Side-chain requirements for a nanobody against TRIML1

A protein surface rich in carboxylates poses a chemical problem: a binder that covers it displaces water from charged groups and must compensate for that loss. The site considered here, on the probable E3 ubiquitin-protein ligase TRIML1 from Dasyuridae, consists mostly of loops, in which aspartates and glutamates lie among arginines, prolines and small nonpolar side chains.

Target sequence: MMNTFRVNVTLDPESASPHLIVSNDLKTVRNVGCLQNVPMTPDRFEDEIILGAQVFTSGVHYWEVDVGNSMKWKVGVCKESVSRNSSVPFFPGDVFLITYIQNEDTCTVISSCSHIPPLAVNPIRIVGIFLEYNQGRISFYDVLKKSFLLSFPTFPFSEPLRPIFHCS

Starting sequence of the 113-residue nanobody: QVQLVESGGGLVQPGRSLRLSCAASGYDFSNYKMAWYRQAPGKQRELVASIVTEEYARYADSVKGRFTISRDNGKNTVYLQMNSLKPEDTAVYYCNVGGGLYWGQGTQVTVSS

The predicted pose of the binder on its target:
Amino acid sequence: MMNTFRVNVTLDPESASPHLIVSNDLKTVRNVGCLQNVPMTPDRFEDEIILGAQVFTSGVHYWEVDVGNSMKWKVGVCKESVSRNSSVPFFPGDVFLITYIQNEDTCTVISSCSHIPPLAVNPIRIVGIFLEYNQGRISFYDVLKKSFLLSFPTFPFSEPLRPIFHCS
Amino acid sequence: QVQLVESGGGLVQPGRSLRLSCAASGYDFSNYKMAWYRQAPGKQRELVASIVTEEYARYADSVKGRFTISRDNGKNTVYLQMNSLKPEDTAVYYCNVGGGLYWGQGTQVTVSS
């Protein structure tokens, strides 16, 4: 039940789902399995999601997520404009996510891009995200194994992008 | 060393306007969300407004239509234009960056006749 992420970007507690607790240094987020009594904000997600405080509108950016022994997680970037309401689905081009799922005998990475087939992987402890905003590229890496996971097809980013973390 | 310095607070009559400024130094915060919070005596600190870019700003319901957040990345500064001020707006106003990564020391706004 306890999923804990440590990141080397700053987490944005104002965006955090009520299911999540963020550390005082803003580098660790944990899903506690029950709703916290937190102030409502316009940024706060209903799903088990938190954003990074960084806003990307240009340039090259890289960050890492220590997902520990988590058997299911999602990471990537999203448009600032994505809905915080769980009843509104993300549209194509709103998010650039990978989903990691660990079953009994298999570990799989699935992208939010339907044209990219599922990828069989070894267990991932630390995932790296590389964003080239001006070039329209985002890539994902297994940091400890120093291996490339996948890249999304080039996309013409035109809105601010935020790091996004689904800590289930 | 990162510093956030608020200015522009003061004593004003109801219905008047103030403009707050928060100048950041020691790091370029162009790639960070910036925000204004306020805290009245005996109350919890509350979000007033936040800004990602000039096109993407969010406001507490109590200030929508009256307050406008803006930023100037060239000056590393975030602003809060406060119009139609009410006694309920009386508080210490704080800016922050990064969802609470750094906080200013605050500037007092008092709205009273």

The structures and outcomes described here are all computed, so they are plausible predictions that no measurement has confirmed. Numbering is sequential along each chain and follows no antibody scheme.

In the starting model, Lys33 of the binder's CDR1 forms salt bridges with target Asp12, Glu14 and Asp43, while CDR2 lies against target Glu80 and Pro160. Framework residues Tyr37 and Leu47 meet target Glu14 and Thr41, respectively, and Leu101 of CDR3 rests on target Thr10. Each variant is made from, and compared with, the best design so far, called the parent.

1. With Gly99→Ile and Gly100→Tyr, predicted affinity falls sharply. In the parent, these CDR3 glycines skim target Leu26, and Gly99 also approaches target Asp12, Pro13 and Ala53. The variant cannot be placed reliably on the target. The loop may lack room for large side chains or need the flexibility of glycine.

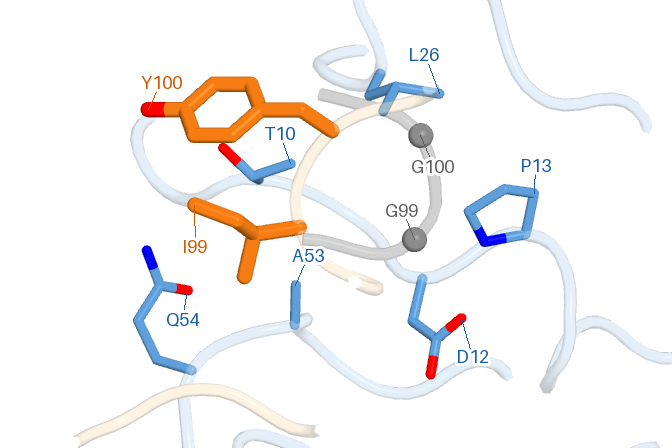
Gly99→Ile and Gly100→Tyr, with old side chains in gray, new ones in orange and target residues, including Asp12, Pro13, Leu26 and Ala53, in blue. In every panel, a dashed line is a polar contact in that particular model; some don't hold up in repeat predictions, and the text doesn't count them.

2. The variant carrying Val52→Ala and Tyr59→Asn scores above the parent, and both changes are carried forward. In CDR2, Val52 packs against target Val55, Glu80 and Pro160, whereas alanine keeps only the Val55 and Glu80 contacts. Binder residue 59 grazes target Pro42 before and after. A smaller residue at 52 may let the loop settle more easily, but the contacts do not explain the gain, and neither change is tested alone.

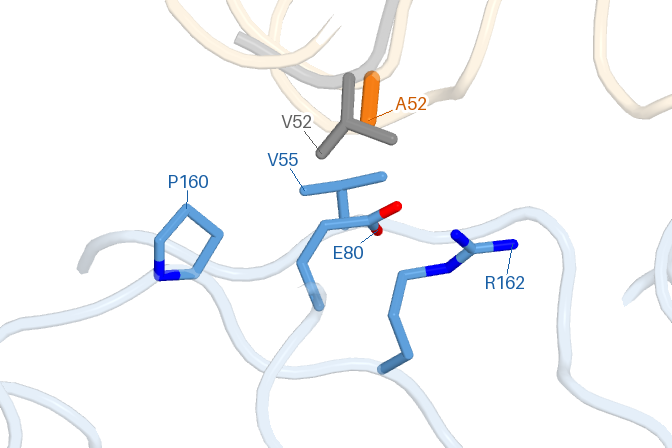
Val52→Ala beside target Val55, Glu80, Pro160 and Arg162.

3. Together, Tyr32→Ala and Tyr56→Asn are predicted to diminish binding greatly. Tyr32 of CDR1 lies against target Gln54 and hydrogen-bonds to it, while Tyr56 of CDR2 covers target Glu80 and Pro160. No dependable pose emerges for the variant, plausibly because both loops lose aromatic packing surface at once.

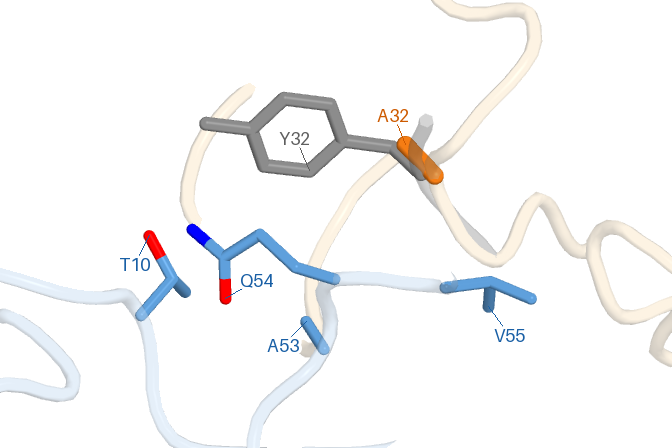
Tyr32→Ala near target Ala53, Gln54 and Val55, with the variant laid onto the parent's pose.

4. Asn31→Phe with Thr53→Val is far inferior by the score. In the parent, Asn31 of CDR1 makes a main-chain hydrogen bond with target Val55, and Thr53 of CDR2 rests on target Pro160. Both contacts could in principle survive these more hydrophobic side chains, yet the variant's placement is uncertain, and the cause remains unclear.

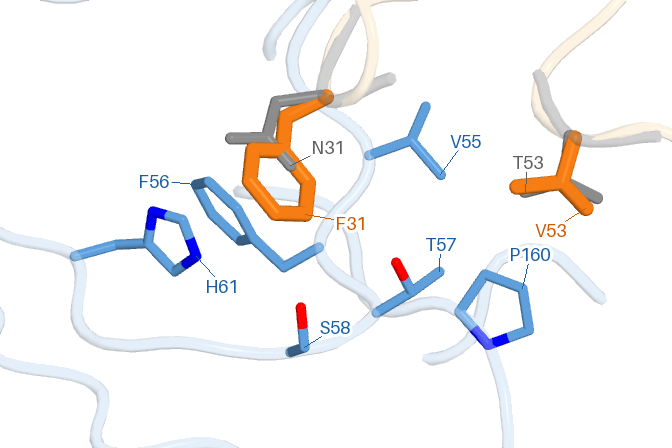
Asn31→Phe and Thr53→Val with target Val55, Phe56, His61 and Pro160.

5. Combining Tyr32→Gly and Ser50→Asn is expected to give a much weaker binder. Glycine removes the ring and hydroxyl that engage target Gln54 and may loosen CDR1. Ser50 of CDR2 sits at the fringe of target Glu14 and Asp43, where a larger amide might crowd the neighbouring salt bridges. Both explanations are tentative because the variant has no well-defined pose.

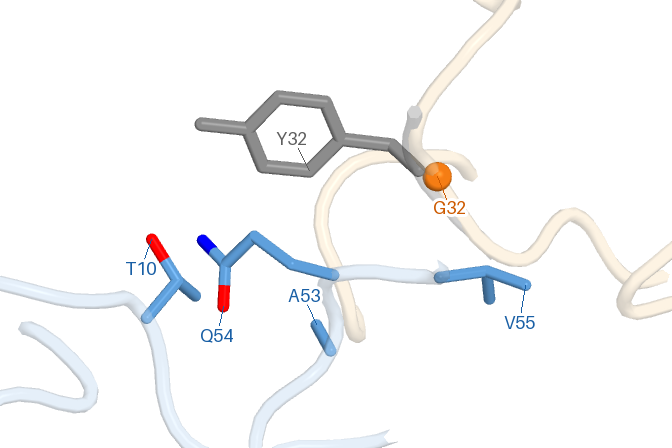
Tyr32→Gly beside target Thr10, Ala53, Gln54 and Val55.

6. The pairing of Tyr32→Trp and Tyr56→Ala scores below the parent. Tryptophan spreads across target Thr10, Ala53 and Gln54 but lacks the tyrosine's hydrogen bond to Gln54. Binder Ala56 retains contact with target Glu80 and loses Pro160, while binder Ala52 comes away from target Val55. Broader packing in CDR1 apparently does not offset these losses.

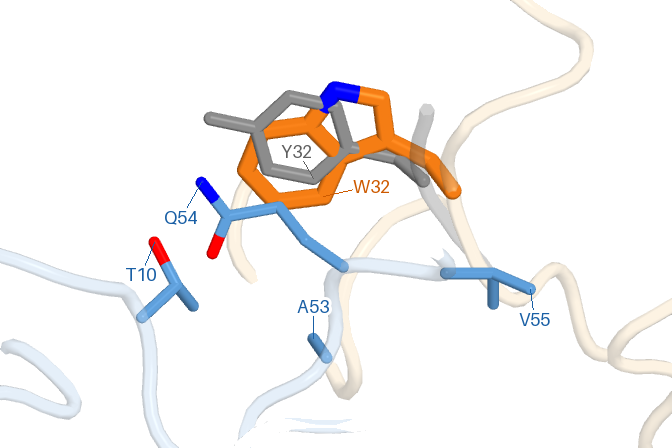
Tyr32→Trp beside target Thr10, Ala53, Gln54 and Val55.

7. Predicted affinity falls steeply with Tyr32→Leu and Ala52→Asn. Leucine cannot supply the side-chain hydrogen bond to target Gln54, and asparagine brings a larger, polar group to the spot where a methyl meets target Val55 and Glu80. Either could contribute, but the model offers no trustworthy complex in which to distinguish them.

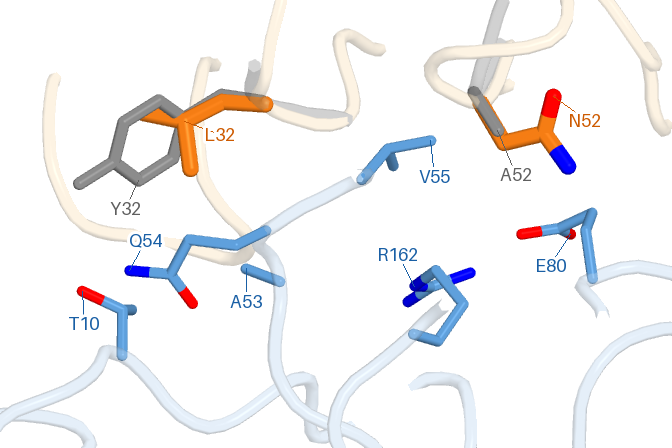
Tyr32→Leu and Ala52→Asn near target Gln54, Val55 and Glu80, with the variant superimposed on the parent's pose.

8. Ser50→Val and Leu101→Arg yield a variant that is inferior by the score. Valine, like serine, makes only glancing contact with target Glu14 and Asp43. In CDR3, arginine gives up the leucine's packing against target Thr10 and merely brushes target Asn24 and Asp25, forming no salt bridge. Binder Leu47 gains contact with target Pro42, but this seems insufficient compensation.

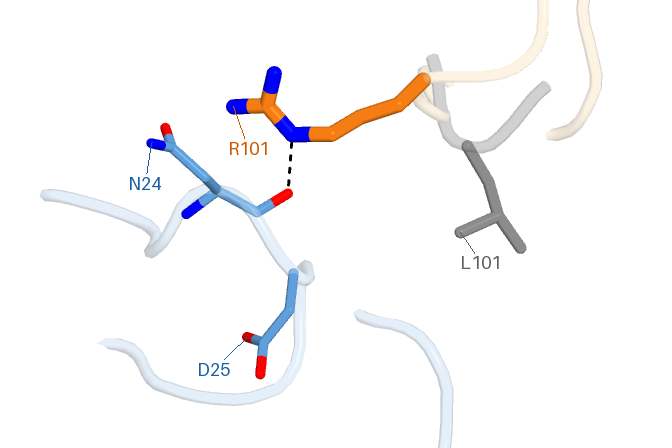
Leu101→Arg near target Asn24 and Asp25, with the parent binder laid onto the variant's pose.

9. With Asn31→Ser and Arg58→Leu, the design scores far below the parent. Arg58 of CDR2 lies against target Pro42 and Asp43 and forms salt bridges with Asp43 and Glu80, despite the nearby positive charge of target Arg84. The variant has no reliable pose. Losing those bridges is the likelier cause, since serine could still offer the main-chain bond to target Val55, although the changes are not separated.

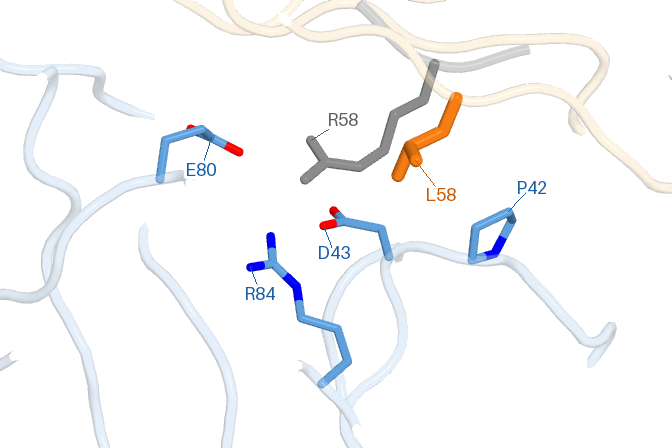
Arg58→Leu among target Pro42, Asp43, Glu80 and Arg84.

10. Ser50→Thr together with Ala52→Leu is predicted to diminish binding markedly. Threonine stays peripheral, near target Asp43. Leucine keeps the alanine's contacts with target Val55 and Glu80 and also reaches Arg162, but binder Tyr56 loses its packing against target Glu80, as does binder Arg58 against target Pro42. Extra bulk at position 52 may therefore displace its CDR2 neighbours, a reading consistent with variant 2.

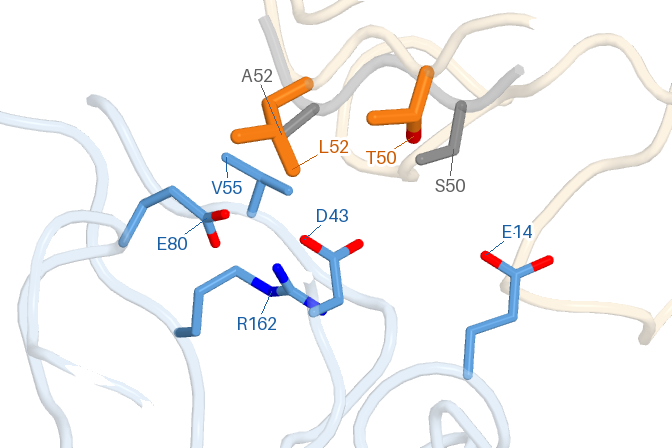
Ala52→Leu and Ser50→Thr with target Glu14, Asp43, Val55, Glu80 and Arg162.

11. Arg58→Asp and Gly100→Trp produce what is expected to be a far weaker binder. Aspartate puts a negative charge where arginine pairs with target Asp43 and Glu80, probably turning attraction into repulsion. Tryptophan adds a large ring where glycine only skirts target Leu26. The variant is not convincingly placed, and each change's share is unknown.

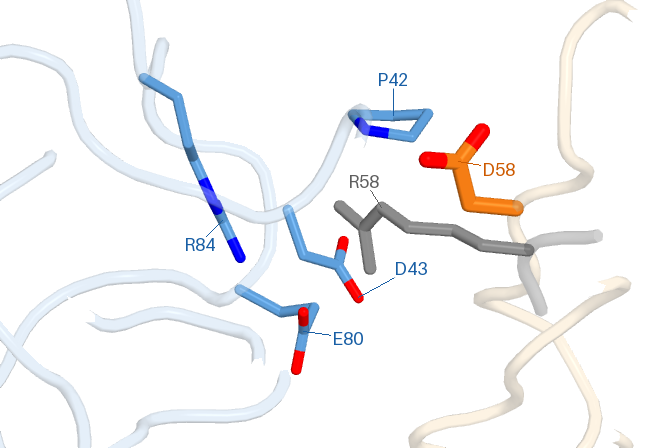
Arg58→Asp among target Pro42, Asp43, Glu80 and Arg84.

12. After Ala35→Asn and Arg58→Tyr, predicted affinity falls by a wide margin. Binder Ala35 lies just within reach of target Glu14, where asparagine might be cramped. Tyrosine offers packing surface but no charge for target Asp43 and Glu80. As with leucine and aspartate at binder position 58, the pose is unresolved, which suggests a need for the cation.

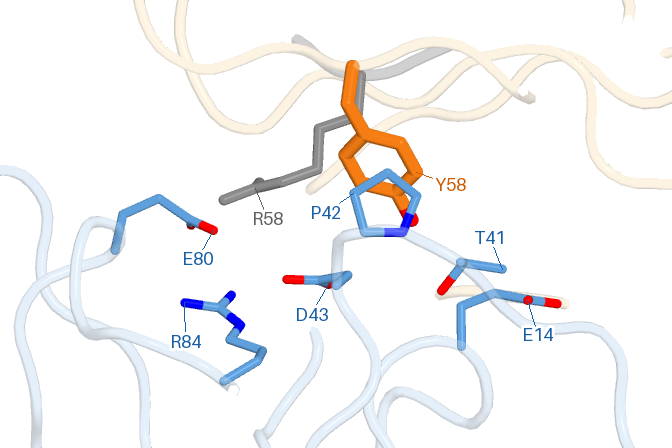
Arg58→Tyr with target Pro42, Asp43, Glu80 and Arg84.

13. The variant with Asn31→Leu and Lys33→Arg scores below the parent. Leucine preserves the main-chain bond to target Val55 and adds packing against Gln54 and Phe56. Arginine keeps the lysine's main-chain bond to target Ala53 and its salt bridges with Asp12 and Asp43, and it remains near target Arg162, but the bridge to Glu14 disappears. The flat guanidinium group may fit this carboxylate cluster less well than a compact ammonium group.

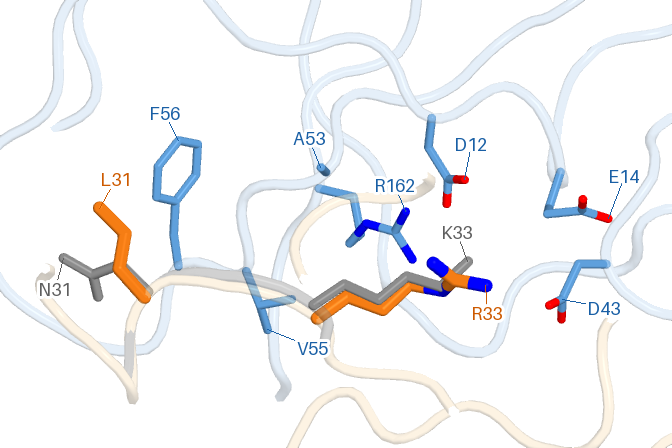
Lys33→Arg and Asn31→Leu with target Asp12, Glu14, Asp43, Val55 and Phe56.

14. With Ala57→Pro and Arg58→Lys, predicted affinity rises, and this variant becomes the parent. Lysine reproduces the arginine's packing against target Pro42 and Asp43 and its salt bridges with Asp43 and Glu80, still close to target Arg84. Binder residue 57 has no persistent target contact in either form. Proline may stiffen CDR2, or lysine may fit more comfortably, but the unchanged contacts at these positions leave the gain unexplained.

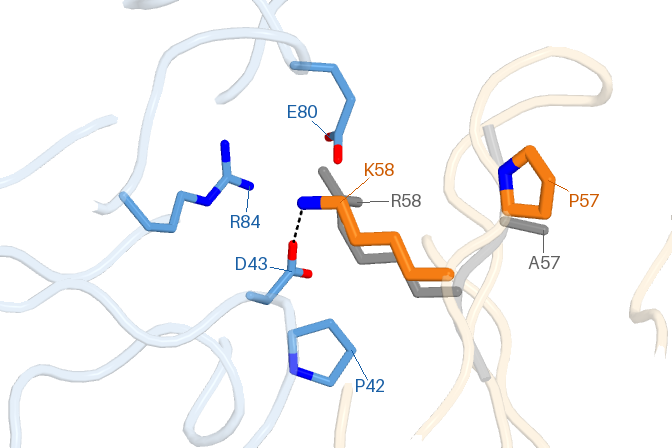
Arg58→Lys and Ala57→Pro with target Pro42, Asp43, Glu80 and Arg84.

15. Tyr56→Arg with Asn59→Ala is far inferior to the new parent by the score. In that parent, binder Tyr56 lies across target Glu80, Ser81 and Pro160 and hydrogen-bonds to Glu159. Arginine only brushes Glu80, Ser81 and Glu159, forming no salt bridge despite its complementary charge. Binder residue 59 remains marginal to target Pro42, so loss of the tyrosine is the more probable cause.

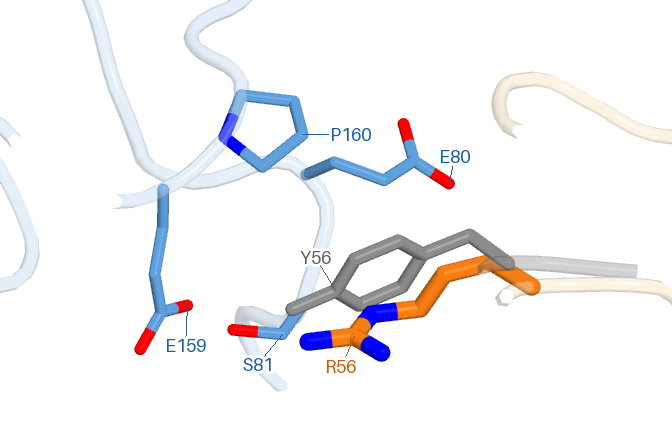
Tyr56→Arg beside target Glu80, Ser81, Glu159 and Pro160.

16. Tyr56→Phe and Gly98→Thr are jointly predicted to diminish binding severely. Phenylalanine retains the ring's packing but cannot hydrogen-bond to target Glu159. In CDR3, Gly98 lightly contacts target Thr10, Leu11, Pro13, Leu26 and Ala53. Threonine instead presses against target Asp12, and binder Leu101 loses its hold on target Thr10. The missing hydroxyl, a displaced CDR3 or both could be responsible.

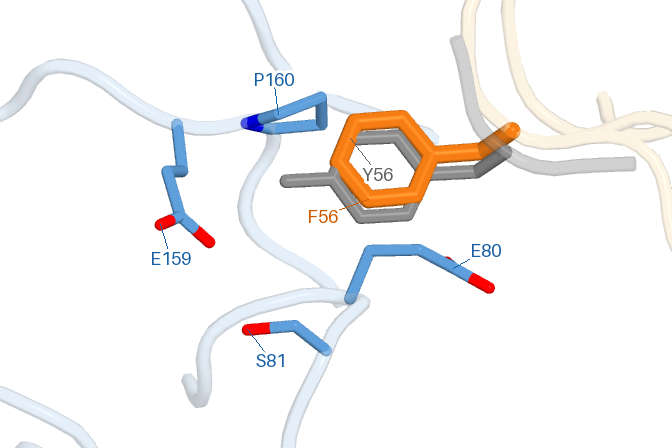
Tyr56→Phe beside target Glu80, Ser81, Glu159 and Pro160.

17. A nanobody bearing Asn31→Ile and Lys33→Asp is expected to be a much weaker binder. Aspartate reverses the charge that pairs with target Asp12, Glu14 and Asp43, and the resulting repulsion probably outweighs any attraction to target Arg162. No credible pose is obtained, so the effect of isoleucine on the main-chain bond to target Val55 is unknown.

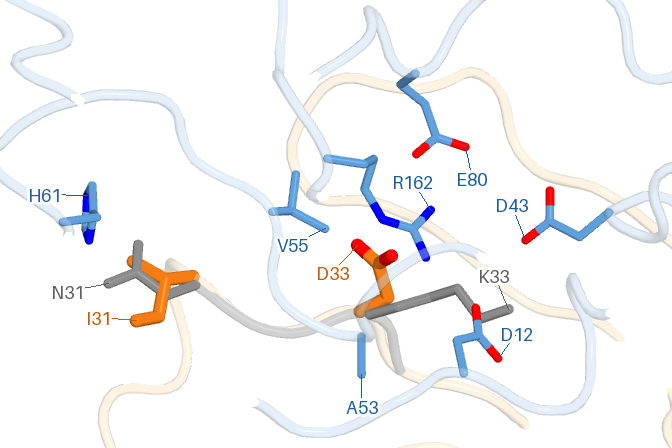
Lys33→Asp and Asn31→Ile near target Asp12, Asp43, Val55 and Arg162, with the variant laid onto the parent's pose.

The best design overall is variant 14, which carries Val52→Ala, Ala57→Pro, Arg58→Lys and Tyr59→Asn. It scores far above the starting nanobody, and its interface is predicted with moderate confidence.

Final sequence: QVQLVESGGGLVQPGRSLRLSCAASGYDFSNYKMAWYRQAPGKQRELVASIATEEYPKNADSVKGRFTISRDNGKNTVYLQMNSLKPEDTAVYYCNVGGGLYWGQGTQVTVSS

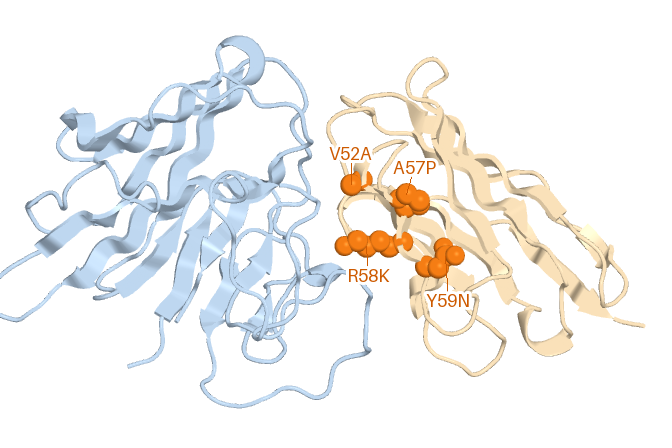
The whole final complex, with the target in pale blue, the binder in pale orange and the side chains that differ from the start as orange spheres.

The predictions favor a binder that meets this acidic surface with precisely placed cations: Lys33 for target Asp12, Glu14 and Asp43, and lysine or arginine at 58 for target Asp43 and Glu80. They also favor tyrosines that combine packing with a hydrogen bond, Tyr32 at target Gln54 and Tyr56 at target Glu159 and Pro160. A small residue at binder position 52 appears to suit target Val55 and Glu80. The main chain of binder residue 31 and the side chains of Tyr37, Leu47, Thr53 and Leu101 complete the interface, while Pro57 and Asn59 accompany the gains without a clear contact role.

Because every variant contains two changes, these preferences remain inferences. Within that limit, the predictions argue against reversing the charge at binder position 33, removing or reversing it at 58, replacing Tyr32 or Tyr56, exchanging Leu101 for arginine, and adding bulk at position 52 or at the CDR3 glycines 98 to 100.